The target is SsrA-binding protein from Helicobacter hepaticus, a partner of tmRNA in rescuing stalled ribosomes. The site is a stretch of beta sheet with helices nearby, and the binder is a nanobody.

Target sequence: MPIRVIAKNKKAYFDYEILQSLESGIVLQGSEVKSIRAGRVNLKDSFIKIIRGEAFLFNAHISFLQTTYTHFKPNERRERKLLLHKKEIDKLFGSVSKESLSIVPLNIYFNQKNKIKLCIALVRGKKLHDKRESIKKKMLEREARAHMKSYGKKL

Starting nanobody: QVQLVETGGGLVQTGGSLRLSCKASGRTSSLYGMGWFRQAPGKERDFVAKIRRSDGSTTYADSVKGRFTISRDNASNMVYLLMNNLKPEDTAVYYCAASADFVFPGIDEDDYGYWGQGTQVTVSS

In silico complex, binder last:
């Protein structure tokens, strides 16, 4: 089966240079699986920390379906344990500890076996100057396109 | 740190052919896919084609399917776009792009972290 992306962390591409990425499993409750299948997941401002040799996803929002629970509503932003090989966790921990790097999710998807997986990435923050210049360039390009379009129509 | 350099643009008559090349340098082993985008005068940058490193699978925009072919030479870190049966509406600046996201999910420009400076293709009537 082809890989199917459920949600993307678009802001991460704006905020970070992506150095490398890898697949991770994620420990989910049954209600969370249903919500993710319905596309009710948002990765904005989420991050990953390694704590005592285990990796955890923080601040990812999985919204519960309206009819799932009326009296026992779980925390939609709870931390969730990630499933990675020990060798992978050790390598990521070393990079974060020694190089001042961060780990963020890029997207959540169904893999070829129809299992929910997370694409996580080792990232470095972009300099403020680089972000401002990219925004300026895009704004100037849009403005130029608008002027050329208007000019062509009136001629 | 990845750098992309496009070559092969130019002026060509309607019905003609061009081959664009993109050389990737730097930390290329972290790249999982590459693609081509184009920006025509007065328009937004649009997807043209992509190729995945792992299995060589390709995807094309509907407007170029059957006329354009994307290919990759892993040994030289080159990606090519062979453009046949060119039309005036193919006139644009063509950009090479690359992604370190191993899922390599999409046709959106936001899915690509590295970009070349672009090469002009002009198709005369």
């Amino acid at each position: 089966m082809p890989i199917r992306v459920i949600a993307k962390n678009k802001k991460a591409y704006f905020d970070y240079e992506i150095l490398q990425s890898l697949e991770s499993g994620i420990v989910l409750q049954g209600s969370e699986v249903k919500s993710i299948r319905a596309g009710r997941v948002n990765l904005k401002d989420s991050f990953i920390k390694i704590i005592r040799g285990e990796a955890f996803l923080f601040n990812a929002h999985i919204s519960f379906l309206q009819t799932t629970y009326t009296h026992f509503k779980p925390n939609e932003r709870r931390e969730r344990k990630l499933l990675l090989h020990k060798k992978e966790i050790d390598k990521l921990f070393g990079s974060v500890s020694k190089e001042s790097l961060s780990i963020v999710p890029l997207n959540i998807y169904f893999n070829q076996k129809n299992k929910i997986k997370l694409c996580i990435a080792l990232v470095r923050g972009k300099k403020l100057h680089d972000k401002r210049e990219s925004i300026k360039k895009k704004m100037l390009e849009r403005e130029a396109r608008a002027h050329m379009k208007s000019y062509g129509k009136k001629l | 740190q990845v750098q992309l350099v496009e070559t092969g643009g130019g002026l060509v008559q309607t019905g003609g052919s061009l081959r664009l090349s993109c050389k990737a340098s730097g930390r290329t082993s972290s790249l999982y896919g590459m693609g081509w985008f184009r920006q025509a005068p007065g328009k937004e940058r649009d997807f043209v084609a992509k190729i995945r490193r792992s299995d060589g699978s390709t995807t094309y925009a509907d407007s170029v399917k059957g006329r354009f072919t994307i290919s990759r030479d892993n040994a030289s870190n080159m990606v090519y776009l062979l453009m046949n049966n060119l039309k005036p509406e193919d006139t644009a600046v063509y950009y090479c792009a690359a992604s370190a996201d191993f899922v390599f999910p999409g046709i959106d420009e936001d899915d690509y972290g590295y970009w070349g400076q672009g090469t002009q293709v002009t198709v005369s009537s």

Residues are numbered sequentially along each chain, not by an antibody scheme. All structures and outcomes here are computed predictions, plausible but untested by experiment.

Problem: Round 1 pairs Y32->I in the binder's CDR1 loop with D108->S in CDR3. Y32 only grazes target S21, as D108 does target K8. Briefly: these substitutions and binding?

Solution: They are predicted to impair it, so the starting design remains the current lead. No reliable pose emerges, and neither substitution can be blamed alone.

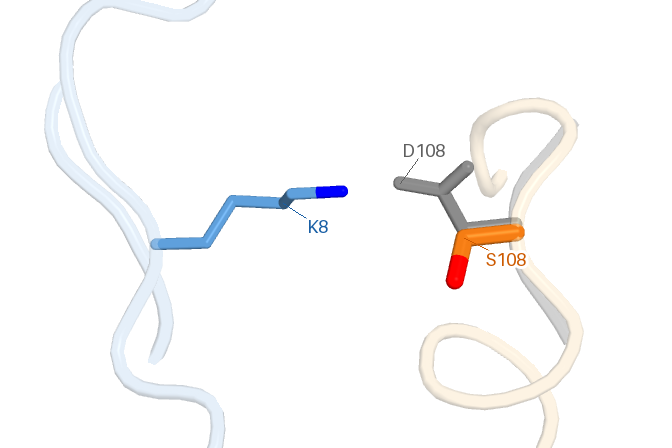
D108->S is overlaid on the earlier pose near target K8, with the old side chain gray, the new one orange and target residues blue. Here and below, any dashes link polar atoms that lie close in one sampled model; a bond that most other predictions lack is treated as absent in the text.

Problem: Binder F102, in CDR3, makes a backbone hydrogen bond to target S21 and rests against target S21, L22, E23, Y109 and C119. Does F102->P reduce binding?

Solution: Yes, predicted binding falls, and the model cannot place the variant with confidence. Proline lacks both an aromatic ring and a backbone NH, and either loss could matter against a sheet.

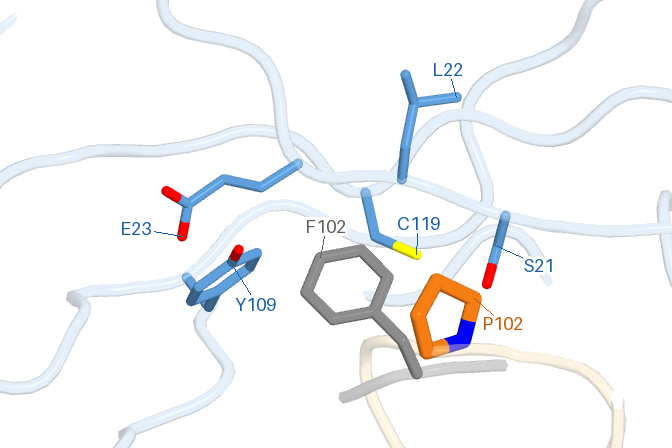
F102->P is overlaid on the earlier pose beside target S21, L22, E23, Y109 and C119.

Problem: Binder D101, in CDR3, hydrogen-bonds to target Y13 and N107 and leans on target L106. Is D101->I worth pursuing for binding?

Solution: Not for binding, which is predicted to be about the same, so D101 stays. Isoleucine contacts target Y13, I18 and L106, and binder Y32 gains a hydrogen bond to the target S21 backbone. However, binder F102 loses target Y109 and C119, and binder V103 also loses C119. The gains and losses probably cancel.

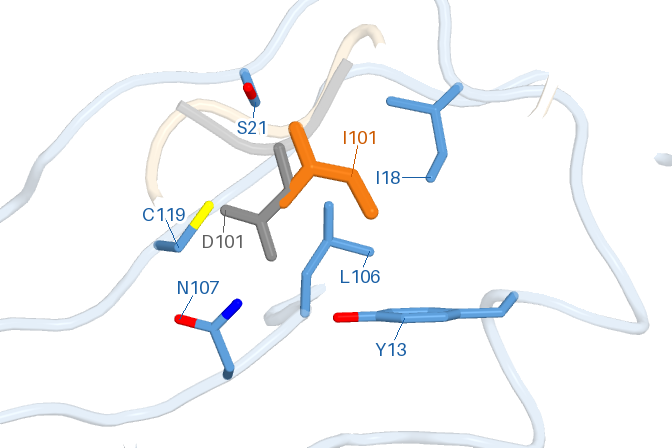
D101->I is shown among target Y13, I18, L106 and N107.

Problem: D101->L replaces the same aspartate, bonded to target Y13 and N107, with a different hydrophobic shape. What is the binding consequence?

Solution: Decline, the model predicts, with no dependable pose. Leucine branches farther from the backbone than isoleucine, suggesting that shape matters here and hydrophobicity is not enough.

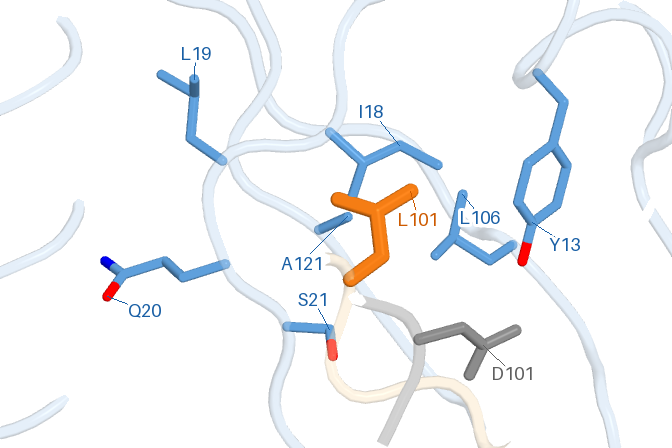
D101->L is overlaid on the earlier pose near target Y13, I18 and L106.

Problem: D101->Y puts an aromatic ring where aspartate meets target Y13, L106 and N107. Briefly: this substitution and binding?

Solution: It impairs predicted binding and leaves the placement uncertain. Tyrosine can hydrogen-bond, but may be too bulky for this spot.

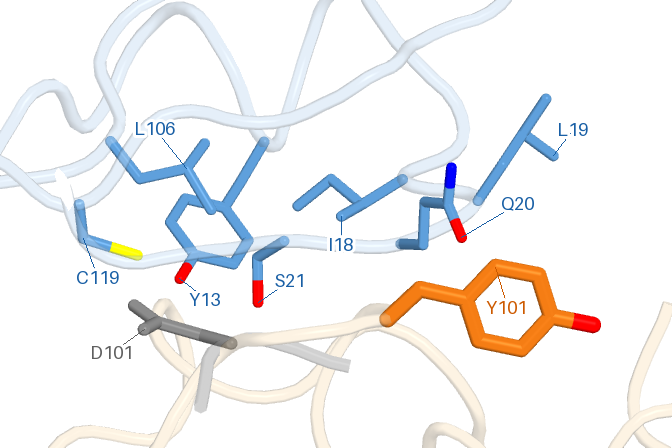
D101->Y is overlaid on the earlier pose near target Y13, I18, L106 and C119.

Problem: Binder A100, in CDR3, sits against target I18, and its backbone hydrogen-bonds to target S21. Does A100->L reduce binding?

Solution: Yes, modelled binding drops, and no clear pose is found. With the backbone so close to the target strand, leucine probably lacks room.

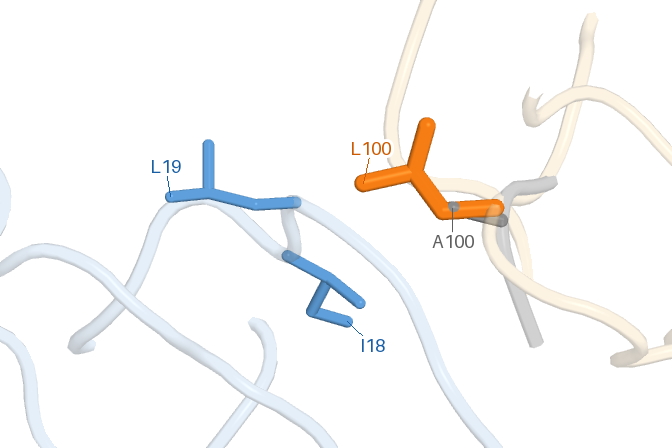
A100->L is overlaid on the earlier pose beside target I18 and L19.

Problem: D101->E keeps the charge but lengthens the binder side chain that bonds to target Y13 and N107. Is it worth pursuing?

Solution: No, it is predicted to bind worse, without a settled pose. The extra carbon may push the carboxylate out of bonding position.

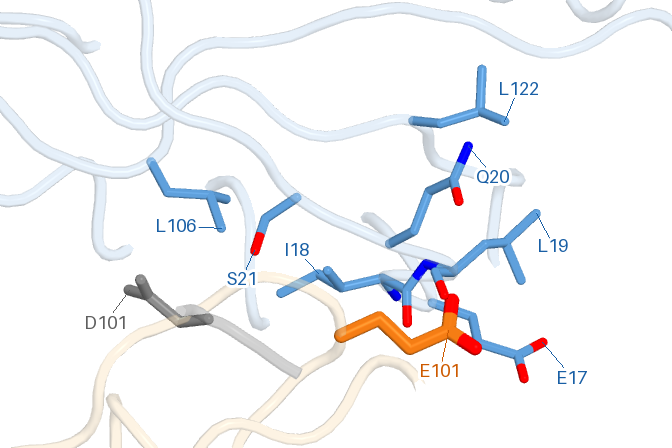
D101->E is overlaid on the earlier pose near target E17, I18 and L106.

Problem: F102->S puts a small polar side chain where the binder's phenylalanine meets target S21, L22, E23, Y109 and C119. What follows for binding?

Solution: Decline is predicted, and the pose is uncertain. Serine keeps the backbone NH that proline lacks, so the ring itself probably matters.

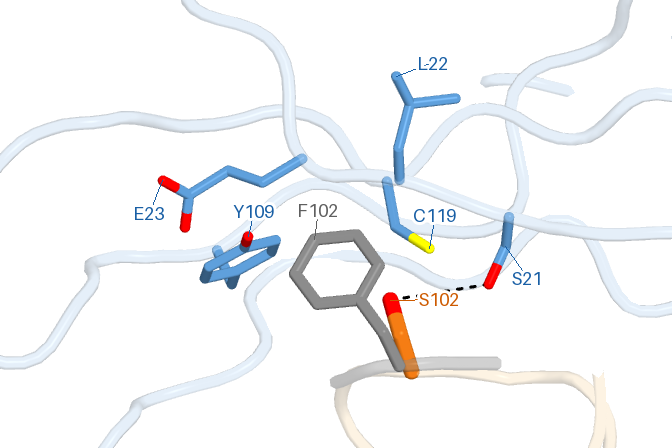
F102->S is shown beside target S21, L22, E23, Y109 and C119.

Problem: Binder D110, in CDR3, just brushes K10 and Y13 on a target helix. Briefly: D110->E and binding?

Solution: It improves predicted binding, and the variant becomes the current lead. Glutamate only skims target Y13, so the contacts do not explain the gain.

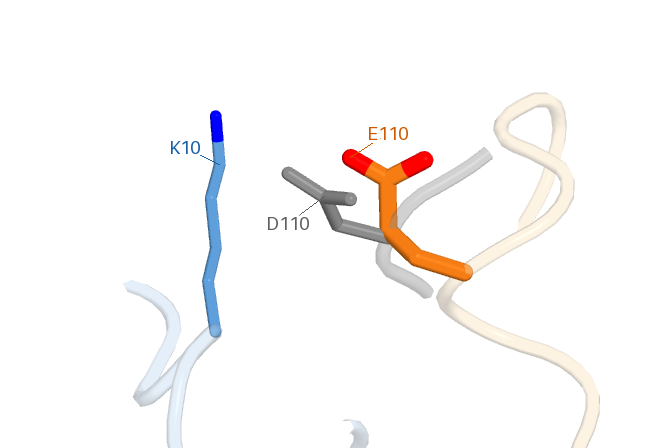
D110->E is shown near target K10.

Problem: Round 10 combines D101->I with P105->T in CDR3. In the current lead, D101 hydrogen-bonds to target Y13 and N107 and lies against Y13 and L106, while P105 rests on target K8. Does the pair reduce binding?

Solution: No, predicted binding increases, and both join E110 in the current lead. I101 nestles against target Y13, I18 and L106, while T105 grazes target V5. Binder E110 gains a salt bridge to target K8, and binder V103 trades its packing against target N107 and C119 for a backbone hydrogen bond to N107. Since D101->I alone is neutral in the starting design, the gain may depend on T105, E110 or the combination.

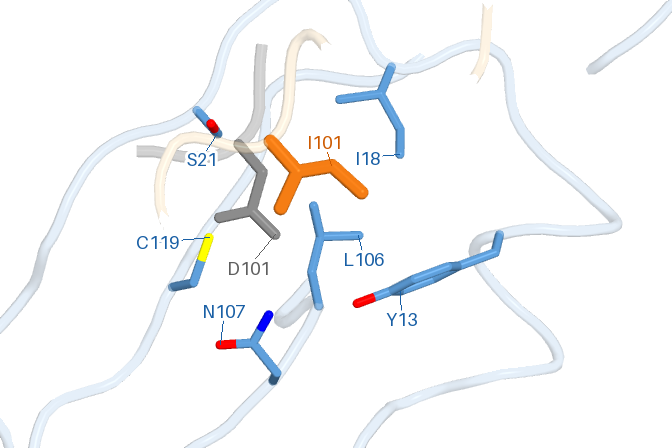
D101->I is shown among target Y13, I18, L106 and N107.

Problem: A100->L is now made in this lead, where alanine still contacts target I18 and bonds through its backbone to target S21. Is the variant worth pursuing?

Solution: No, it is predicted to bind far worse and cannot be placed reliably. A loss in both backgrounds supports the idea that space here is tight.

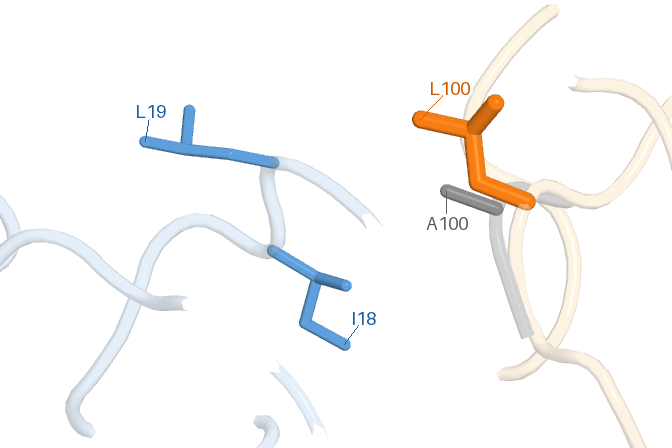
A100->L is shown beside target I18 and L19.

Problem: Round 12 pairs E110->D with Y114->S in CDR3. E110 forms a salt bridge with target K8 and leans on target Y13, while Y114 hydrogen-bonds to target E17 and the I18 backbone. What is the binding consequence?

Solution: Decline, predicted to be large. D110 only brushes target K10 and Y13, and S114 makes no lasting contact. Both shorter side chains probably fail to reach their partners, though their shares of the loss cannot be separated.

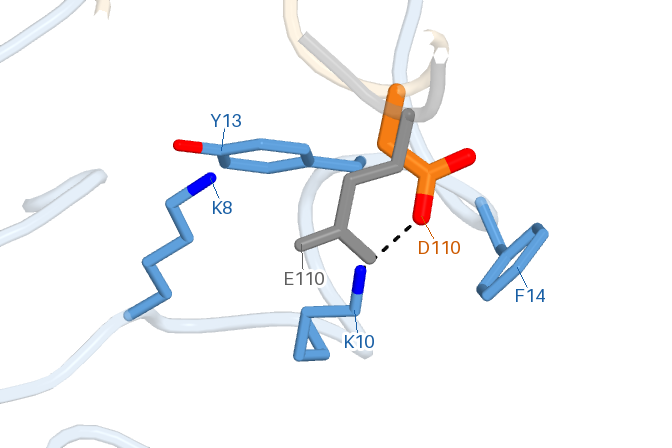
E110->D is shown near target K8, K10, Y13 and F14.

Problem: Binder V103, in CDR3, rests on target Y109, and its backbone hydrogen-bonds to target N107. Briefly: V103->P and binding?

Solution: It greatly improves predicted binding, and P103 enters the current lead. Proline lies against target I3 and Y109, and binder T105 also reaches I3. The backbone bond to target N107 now comes from binder F102, which gives up packing against target S21 and L22. Proline may stiffen the loop in a shape that suits the sheet.

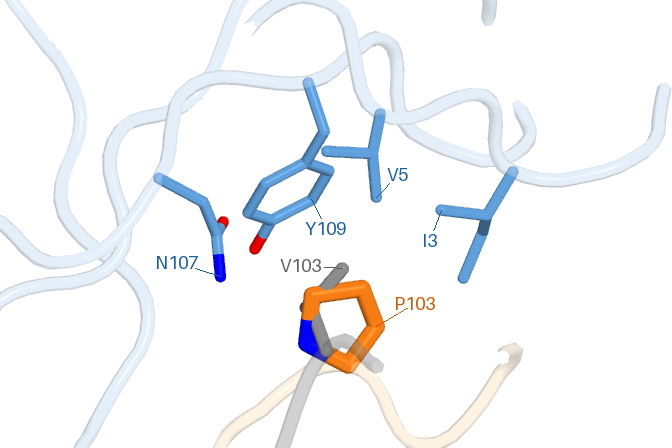
V103->P is shown among target I3, V5, N107 and Y109.

Problem: Its CDR3 neighbor F104 makes no consistent contact with the target. Does F104->P reduce binding?

Solution: Yes, computed binding falls, so F104 stays. Proline makes no lasting contact either, so the cause may be a change in loop shape.

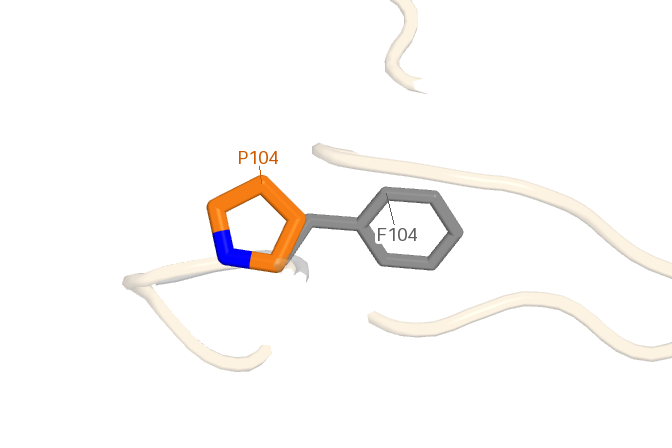
F104->P is shown with no target residue close enough to draw.

Problem: Binder S29, in CDR1, also has no stable contact with the target. Is S29->R worth pursuing?

Solution: Not for binding, which is predicted to be about unchanged, so S29 stays. Arginine finds no partner either, which probably explains the result.

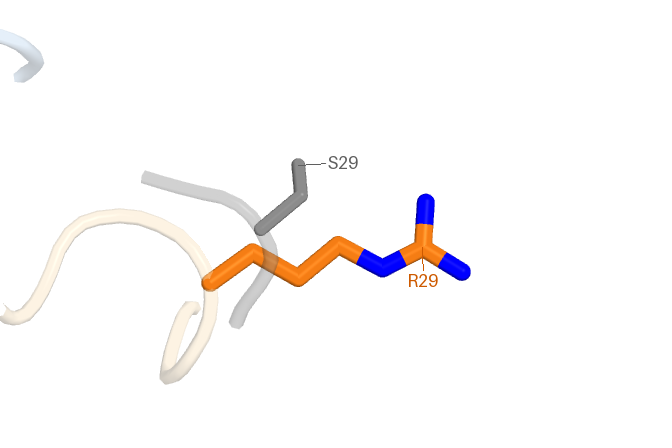
S29->R is shown with no target residue nearby.

The best design carries D101->I, V103->P, P105->T and D110->E. It is predicted to bind far better than the start, with moderate confidence in the modelled interface.

Final nanobody: QVQLVETGGGLVQTGGSLRLSCKASGRTSSLYGMGWFRQAPGKERDFVAKIRRSDGSTTYADSVKGRFTISRDNASNMVYLLMNNLKPEDTAVYYCAASAIFPFTGIDEEDYGYWGQGTQVTVSS

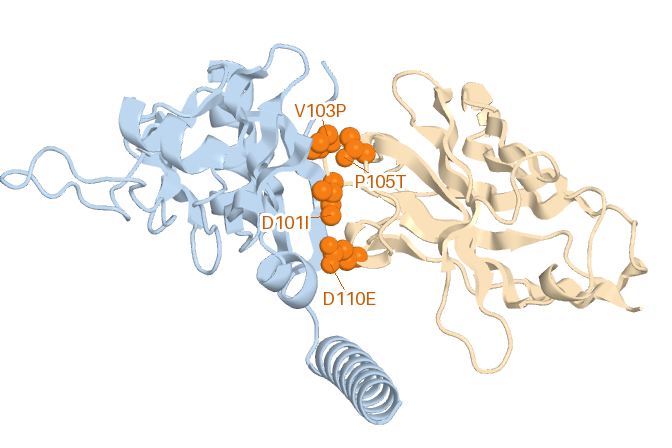
The final complex shows the target in pale blue and the binder in pale orange, with changed side chains as orange spheres.

The predictions favor a CDR3 that fits closely against the target's sheet, with backbone hydrogen bonds to target S21 and N107. In the binder, that means small A100, beta-branched I101 against target Y13, I18 and L106 (adopted together with T105), aromatic F102 against target E23 and Y109, and rigid P103 against target I3 and Y109. They also favor acidic side chains around target K8, supplied by binder D108, E110 and D111, with glutamate preferred at 110. Binder Y32 and Y114 bond to the target backbone and seem worth keeping, though neither is changed alone.

In the binder, the predictions disfavor leucine at 100; leucine, tyrosine or glutamate at 101; proline or serine at 102; proline at 104; and shortening 110 and 114 together.